Shaping a minibinder against an ASCH domain protein

How can a pair of helices cover exposed tyrosine and proline rings while also satisfying the charged groups around them? That is the problem posed by this site on an ASCH domain-containing protein from Ruminococcus, where a helical patch and nearby loops mix those rings with lysines, arginines and a glutamate. All structures and binding effects described here are computed predictions, and none has been measured.

Target sequence: MMILTIKKQWFDMLLSGEKKEEYRDIKPYYTSRLINIGLLDKAEKPTKSSTWVIFRNGYSKNSPTFKALCMLDVKQGKTEWGAAPDTMYYTLKIKAIENGC

Starting minibinder, 90 residues long: QNELEEKKAELMEEMESARKEIEQQFQQDLSNLMERFQEEMQELGGSSRESRMALEAYQQYKSLDMAEEFREPLRWMEEEFLEMMEELEQ

This is the structural model for those sequences.
Amino acid sequence: MMILTIKKQWFDMLLSGEKKEEYRDIKPYYTSRLINIGLLDKAEKPTKSSTWVIFRNGYSKNSPTFKALCMLDVKQGKTEWGAAPDTMYYTLKIKAIENGC
Amino acid sequence: QNELEEKKAELMEEMESARKEIEQQFQQDLSNLMERFQEEMQELGGSSRESRMALEAYQQYKSLDMAEEFREPLRWMEEEFLEMMEELEQ
Repeated sequence: MMILTIKKQWFDMLLSGEKKEEYRDIKPYYTSRLINIGLLDKAEKPTKSSTWVIFRNGYSKNSPTFKALCMLDVKQGKTEWGAAPDTMYYTLKIKAIENGC
Repeated sequence: QNELEEKKAELMEEMESARKEIEQQFQQDLSNLMERFQEEMQELGGSSRESRMALEAYQQYKSLDMAEEFREPLRWMEEEFLEMMEELEQ
């Protein structure tokens, strides 16, 4: 299961539902990880699959976490949610949060 | 005094554990990348020499990019533990 570490501001907004998606740069590092969990196919195109992702705020053992069901899109992000303007991202769209299914 | 040193030692141990987890994730990511590369090479089969050389070159690029991106998690983890250590000393 993929674990993504995010800063507190975005962590809180994702967990609350204010922020509907999370962004990652389109780079081989993330391409490889997204293929491994089935959100990208071998041709590096988004699948229609969903998978659970762990979001974490930090690297300590006490760092908060939650699980969210995500689908992948490739699109520009929203600047109010941390994306740079006019920039394409791997976009993880939040479909459900484990406790809020 | 002795309690502070014990807390510092526990924090350093936790940091080393977090470092090992990040390094293990990197090794797993590299292993998966190599496995996929082998599959891509099999799919090429009898393709031209130029096509095989291009795939090998792209694989090297992917590996280098992955190693570079691994540095950010380590840096963030280290900064986090340094901040926690500074808070203990205050």

Each variant applies several swaps to the incumbent, the best design so far, and those swaps carry forward only if the variant replaces it. Swaps always refer to the binder, and target residues are marked as such.

The first variant combines Q59S, Y61E and P73I. Binder Y61 rests on target P28, binder P73 lies against target Y59, and binder Q59 has no steady partner. With these swaps in place, the binder is predicted to underperform the incumbent. Its E61 leaves the proline, and I73 meets target Y29 instead of Y59. Giving up the original ring contacts probably contributes.

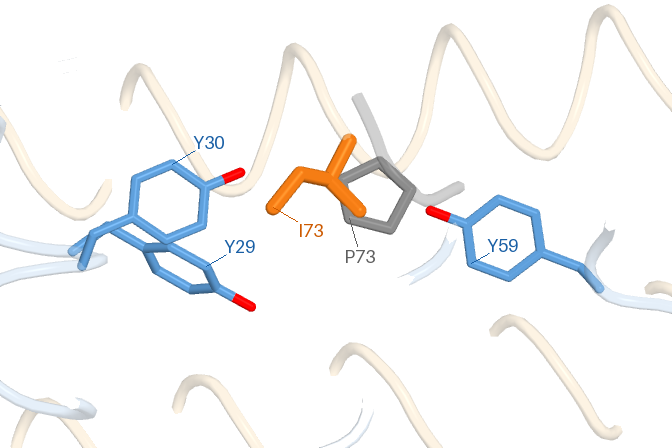
P73I beside target Y29, Y30 and Y59, with the old side chain gray, the new one orange and target residues blue. Dashes in these pictures mark polar contacts in a single prediction; the text counts only contacts that most of the models share.

Next come Y61F, W76L and E80D. Binder Y61 touches target P28, W76 spans target T5, I6, K7 and Y59, and E80 hydrogen-bonds to the backbone of target Y59. The computed verdict is strongly detrimental. No reliable bound arrangement emerges, so there are no new contacts to explain the loss.

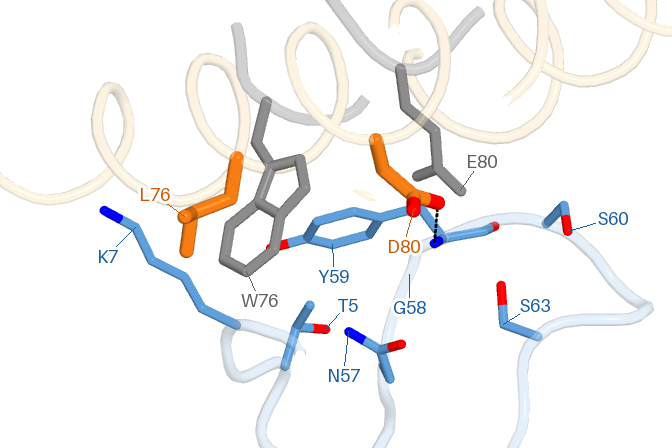
E80D and W76L with target T5, K7, G58, Y59 and S60.

Another variant carries D29S, P73V and W76E. Binder D29 grazes target Y29, S32 and R33, while P73 and W76 both meet target Y59. In the model, this combination seems to help binding, and it becomes the incumbent. Binder S29 settles against target Y29, its backbone hydrogen-bonding to target S32. Both V73 and E76 contact target Y59, with E76 adding a hydrogen bond. These polar contacts may be worth more than the tryptophan's broad coverage.

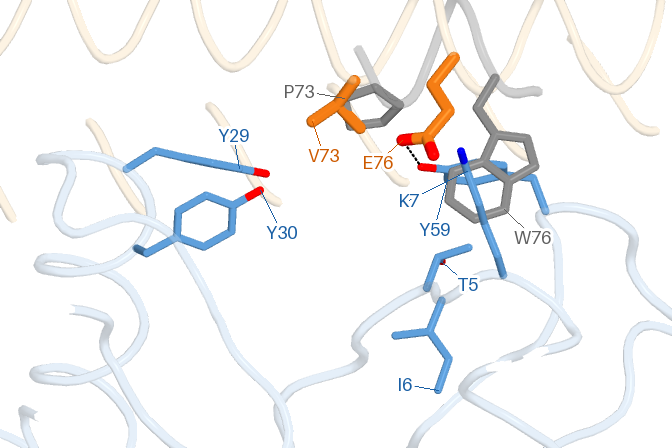
W76E and P73V with target T5, I6, K7, Y29, Y30 and Y59.

R49L and K62F accompany the reversal E76W. Binder R49 has no steady partner, K62 touches target P28, and E76 hydrogen-bonds to target Y59. Relative to the incumbent, the swaps make the predicted interaction much weaker. Binder F62 keeps the proline contact, but W76 returns to target T5, I6 and K7, and V73 and E80 no longer press against target Y59. Loosening the hold on that tyrosine is a plausible cause.

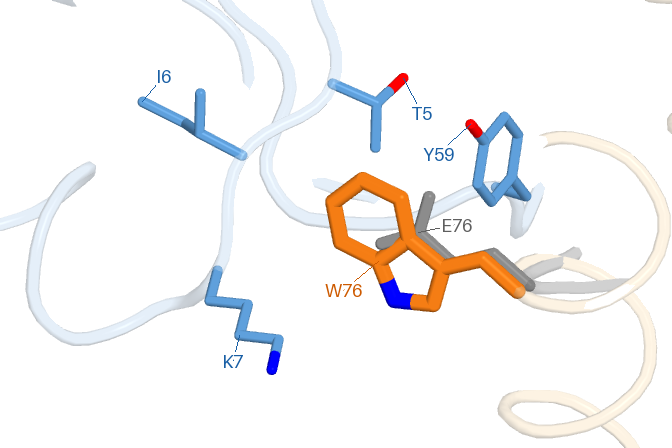
E76W with target T5, I6, K7 and Y59.

Now consider E21R, D65E and F81W. Binder E21 forms a salt bridge with target R56, D65 touches target P28, and F81 touches target Y59. The set is predicted to be very unfavorable for binding. Binder R21 hydrogen-bonds to the backbone of target Y59 but brings positive charge close to target R56. Meanwhile E65 stays on the proline and W81 loses steady contact. Charge repulsion and lost aromatic packing could both matter.

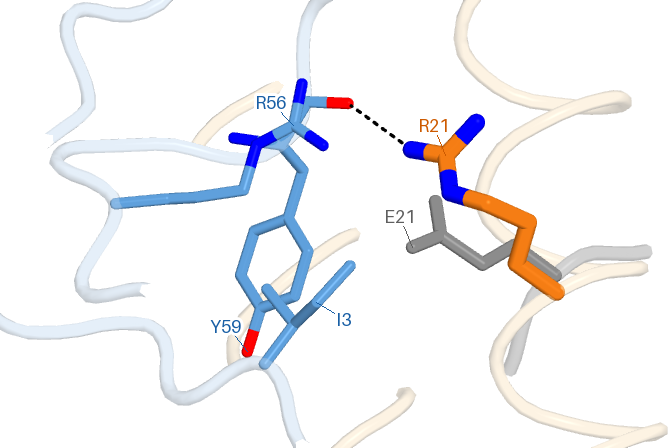
E21R with target I3, R56 and Y59.

E14T, N32L and E39Q alter the binder's first helix, where the old residues hydrogen-bond to target S60, hydrogen-bond to target N36 and pair with target K42, respectively. So modified, the binder falls short of the incumbent in the prediction. Its T14 and L32 touch their partners without hydrogen bonds, and Q39 only brushes the lysine. Simple contact seems a poor substitute for polar pairing here.

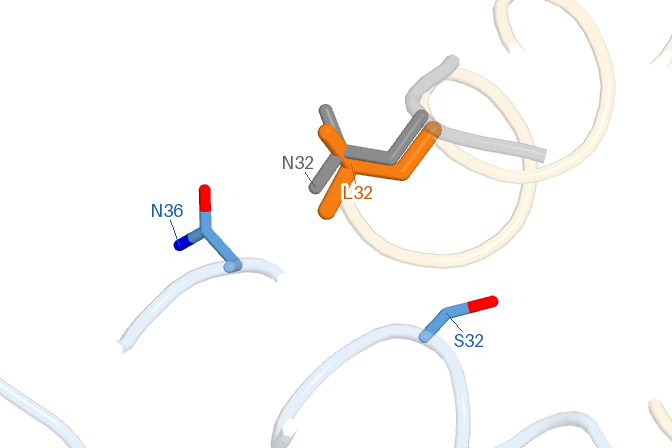
N32L with target S32 and N36.

The next swaps are Q25E, R36H and E76D. Binder Q25 skims target Y29 and R33, R36 lies on target I35 and pairs with target E44, and E76 hydrogen-bonds to target Y59. The modelled effect is detrimental. Binder E25 gains a salt bridge to target R33, but H36 shifts to target K42 and D76 hardly reaches the tyrosine. The shorter side chains probably surrender more than the new bridge provides.

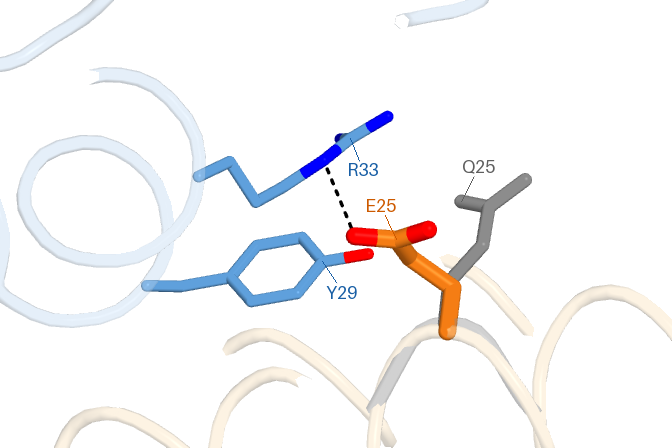
Q25E with target Y29 and R33.

E14Q, Q28Y and S29W follow. Binder E14 hydrogen-bonds to target S60, Q28 grazes target N36, and S29 sits against target Y29 with a backbone bond to target S32. By computation, the swaps seem to hurt binding badly. Binder Y28 hydrogen-bonds to target N36 and W29 lies on target R33 and N36, but Q14 loses its bond, and M66 and E76 lose packing against target P28 and Y59. The added bulk may shift the binder's seating.

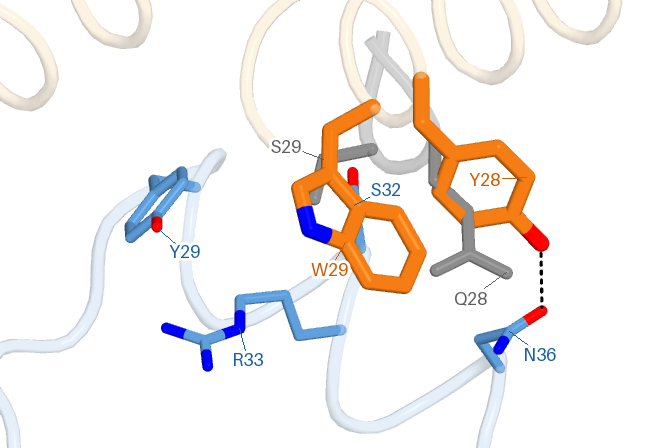
S29W and Q28Y with target Y29, S32, R33 and N36.

Another variant joins Q25D, K62F and F70H. Binder Q25 only skims target Y29 and R33, K62 touches target P28, and F70 has no steady partner. The predicted interaction is stronger than the incumbent's, so all three swaps carry forward. Binder D25 forms a salt bridge with target R33, F62 covers target P28 and T31, and H70 grazes target Y29. Binder Y58 also gains a hydrogen bond to target E44. Charge pairing and nonpolar cover plausibly help, although K62F and a similar bridge each appeared earlier in losing combinations.

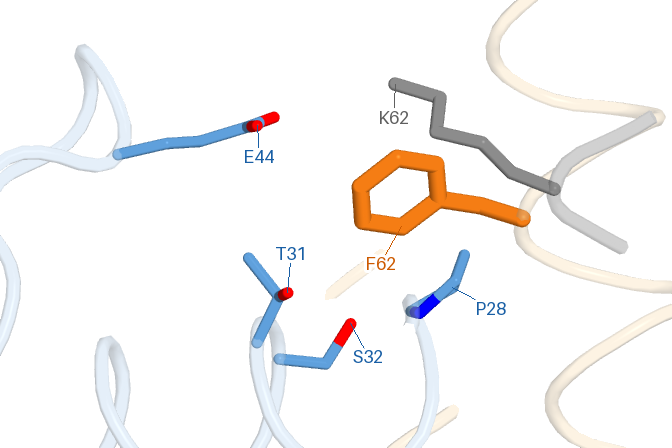
K62F with target P28, T31, S32 and E44.

Next are R36H, E43I and E80Q. Binder R36 now engages target I35, K42 and E44, E43 has no steady partner, and E80 lies along target G58 and Y59. The combination is computed to be strongly unfavorable. Binder H36 merely touches target K42, and I43 remains unengaged. Binder Q80 keeps the hydrogen bond to the backbone of target Y59 but loses packing there. Histidine's short reach is again a suspect, alongside the looser fit around the tyrosine.

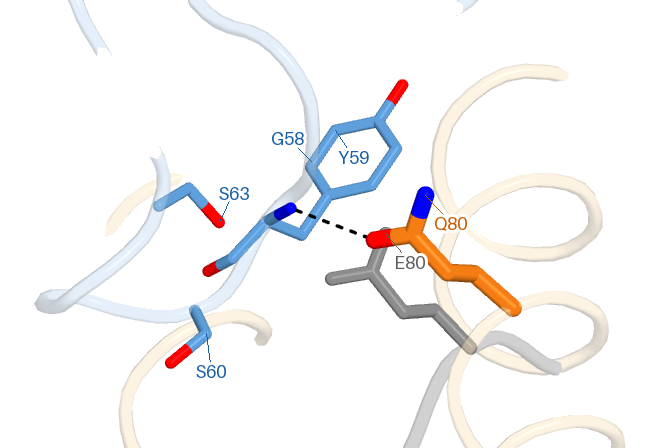
E80Q with target G58, Y59, S60 and S63.

R36D, E43Y and F62M replace the same arginine and unengaged glutamate, plus the phenylalanine covering target P28 and T31. With them in place, the binder is expected to trail the incumbent by a wide margin. Binder D36 pairs with target K42 but abandons target I35 and E44, Y43 finds no partner, and M62 touches only the proline. An acid where arginine once paired with a target glutamate may be poorly matched, despite its new salt bridge.

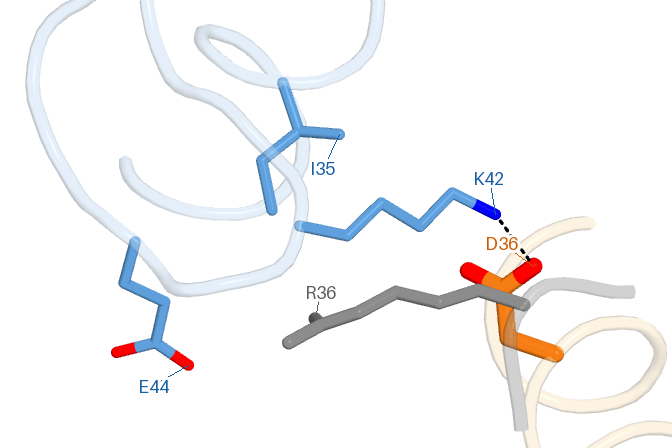
R36D with target I35, K42 and E44.

D25Y, E43P and F62Y change the binder's partner for target R33, the unengaged glutamate and the ring over target P28 and T31. The predicted verdict is severely detrimental. Binder Y25 trades the salt bridge for contact with target I3, while Y62 hydrogen-bonds to target E44 and leaves target T31. Binder P43 makes no steady contact, but proline lacks a backbone amide hydrogen and may disturb the helix, compounding the lost charge pair.

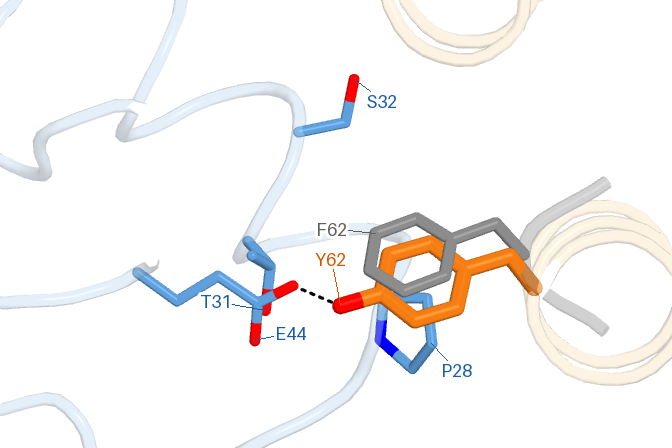
F62Y with target P28, T31, S32 and E44.

Now take I22E, Y58D and D65E. Binder I22 rests on target Y59, Y58 hydrogen-bonds to target E44, and D65 touches target K27 and P28 while bonding to the backbone of target Y29. The prediction suggests that these swaps hurt binding greatly. Binder E22 turns to target Y29 and R33, and D25 loses its bridge to that arginine. Binder D58 disengages, and E65 loses the backbone bond. The new charge pair appears merely to replace an old one, at the cost of nonpolar contact.

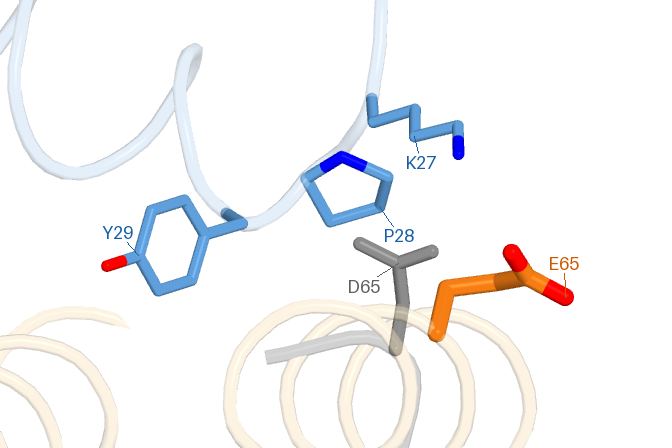
D65E with target K27, P28 and Y29.

S17E, I22L and L33A come next. Binder S17 has no steady partner, I22 rests on target Y59, and L33 grazes target S32. Relative to the incumbent, they make the modelled interaction stronger, and this variant takes over. Binder L22 stays on the tyrosine, E17 brushes target K61, and A33 still grazes the serine. Nearby, binder S29 gains hydrogen bonds to target S32 and R33, although R36 loses its bonds to target K42 and E44. The smaller alanine may let the helix settle closer, but no swap is tested alone.

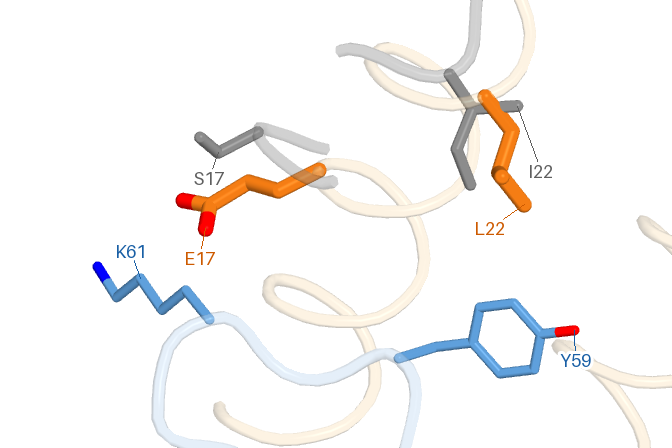
I22L and S17E with target Y59 and K61.

K20A, E35K and E69G replace two binder residues without steady partners and a glutamate lying against target Y29 and Y30. The set is predicted to be roughly neutral for binding, so the incumbent stays. Binder A20 and K35 remain unengaged, and G69 only skims target Y29. The glutamate's contact with these rings apparently contributes little.

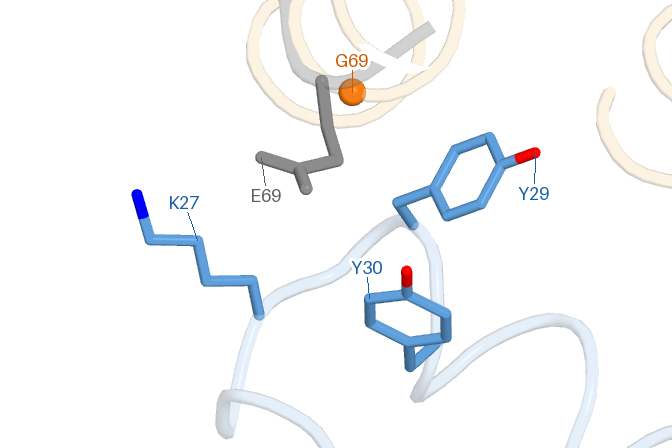
E69G with target K27, Y29 and Y30.

Another variant brings E14D, L22Y and F62Y. Binder E14 hydrogen-bonds to target S60, L22 touches target Y59, and F62 covers target P28, T31 and S32. With these swaps, the binder performs far below the incumbent in the model. Its D14 keeps the serine bond, but Y22 leaves target Y59 to bond with target Y29, and Y62 loses target S32. Binder S29 also lets go of target R33. The larger, more polar tyrosines may fit these positions poorly.

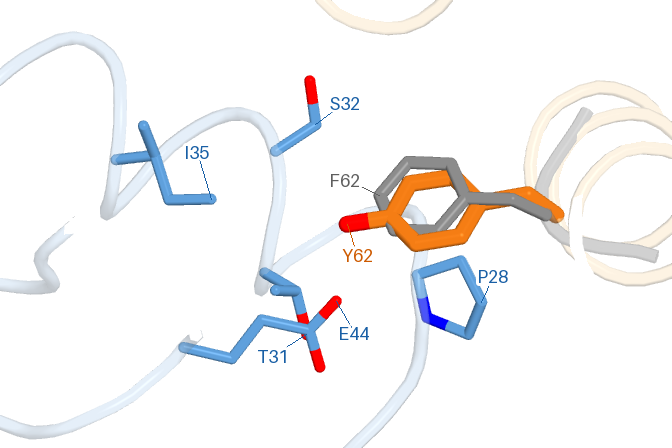
F62Y with target P28, T31, S32, I35 and E44.

Consider next R36W, E80A and F81M. Binder R36 bonds to target S32 and touches target I35, while E80 and F81 line the target loop from G58 to S60. The computed verdict is detrimental. Binder W36 spreads across target S32, I35, N36 and K42, but A80 loses the hydrogen bond to the loop backbone, M81 disengages, and S29 loses its hydrogen bonds. Broader coverage in one place seemingly cannot repay those losses.

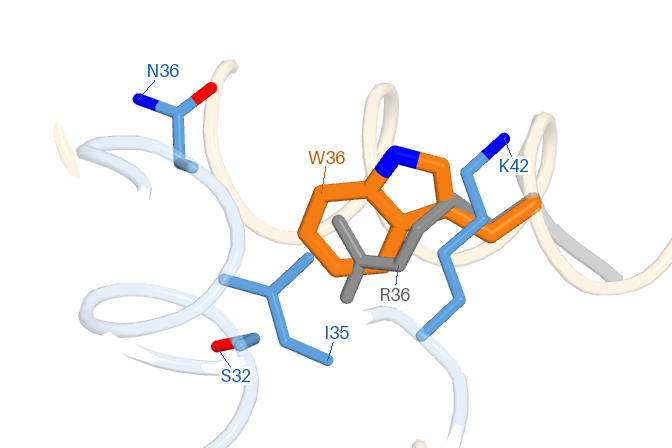
R36W with target S32, I35, N36 and K42.

E17D, F62M and D65G follow. Binder E17 brushes target K61, F62 covers target P28, T31 and S32, and D65 touches the same proline. The variant seems about binding-neutral in the prediction and is not kept. Binder M62 still covers target P28 and T31, while D17 and G65 make little or no contact. Methionine appears to be an adequate nonpolar substitute, which suggests that the earlier loss involving F62M owed more to its companion swaps.

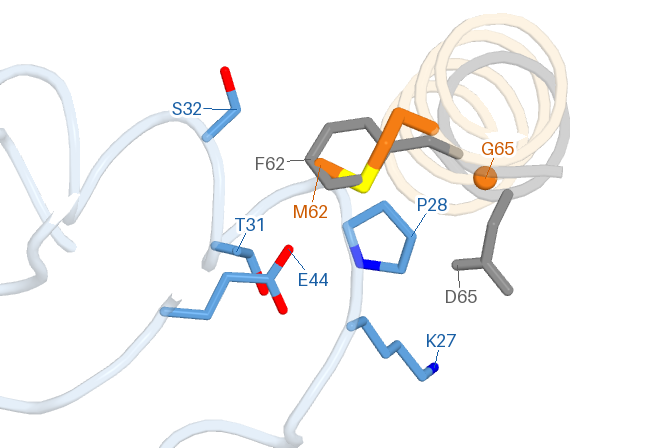
F62M and D65G with target K27, P28, T31, S32 and E44.

E14K, E21D and M66H replace the binder's hydrogen-bond partner for target S60, a glutamate grazing target R56, and a methionine spanning target P28, Y29 and S32. Compared with the incumbent, the expected interaction is much weaker. Binder K14 loses the serine bond, D21 has no steady partner, and H66 retains only target Y29. Binder S29 loses its hydrogen bonds too. Reduced nonpolar cover and lost polar pairing probably both contribute.

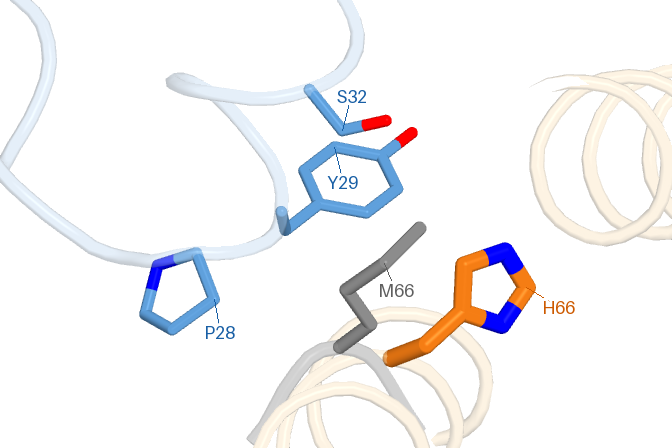
M66H with target P28, Y29 and S32.

The best design overall therefore carries S17E, I22L, Q25D, D29S, L33A, K62F, F70H, P73V and W76E. It is predicted to bind far better than the starting design, and its interface is modelled with confidence.

Final sequence: QNELEEKKAELMEEMEEARKELEQDFQQSLSNAMERFQEEMQELGGSSRESRMALEAYQQYFSLDMAEEHREVLREMEEEFLEMMEELEQ

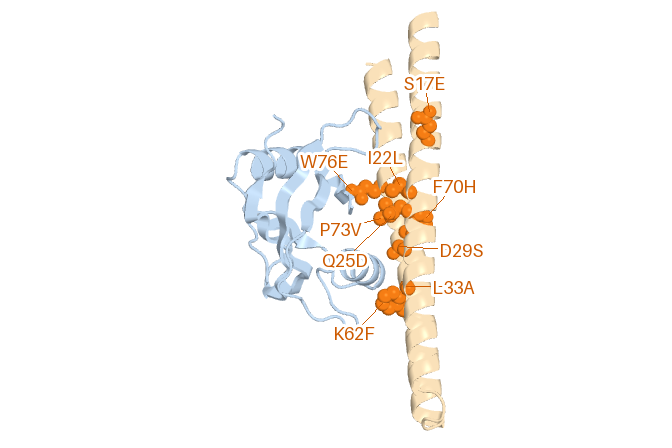
The final complex, with the target pale blue, the binder pale orange and side chains that differ from the start shown as orange spheres.

The predictions favor a binder that holds two patches at once, although grouped swaps leave individual contributions uncertain. Around target Y59, they favor nonpolar contact from binder L22, V73, M77 and F81, with glutamates at binder positions 76, 80 and 14 reaching the tyrosine, its backbone and target S60. Over target P28 and its helix, they favor binder Y61, M66 and a nonpolar residue at position 62, either phenylalanine or perhaps methionine. Along the binder's first helix, they favor aspartate at 25 facing target R33, a small serine at 29, and polar N32, R36 and E39 facing target N36, S32 and K42.

The same predictions argue against large rings at binder positions 22, 25, 29 and 76, tyrosine at 62, positive charge beside target R56, and replacing binder R36. Binder positions 65 and 69 appear to tolerate glycine, though both variants with glutamate at 65 fare badly. Above all, they discourage gaining a new contact at the expense of the fit around target Y59 and P28.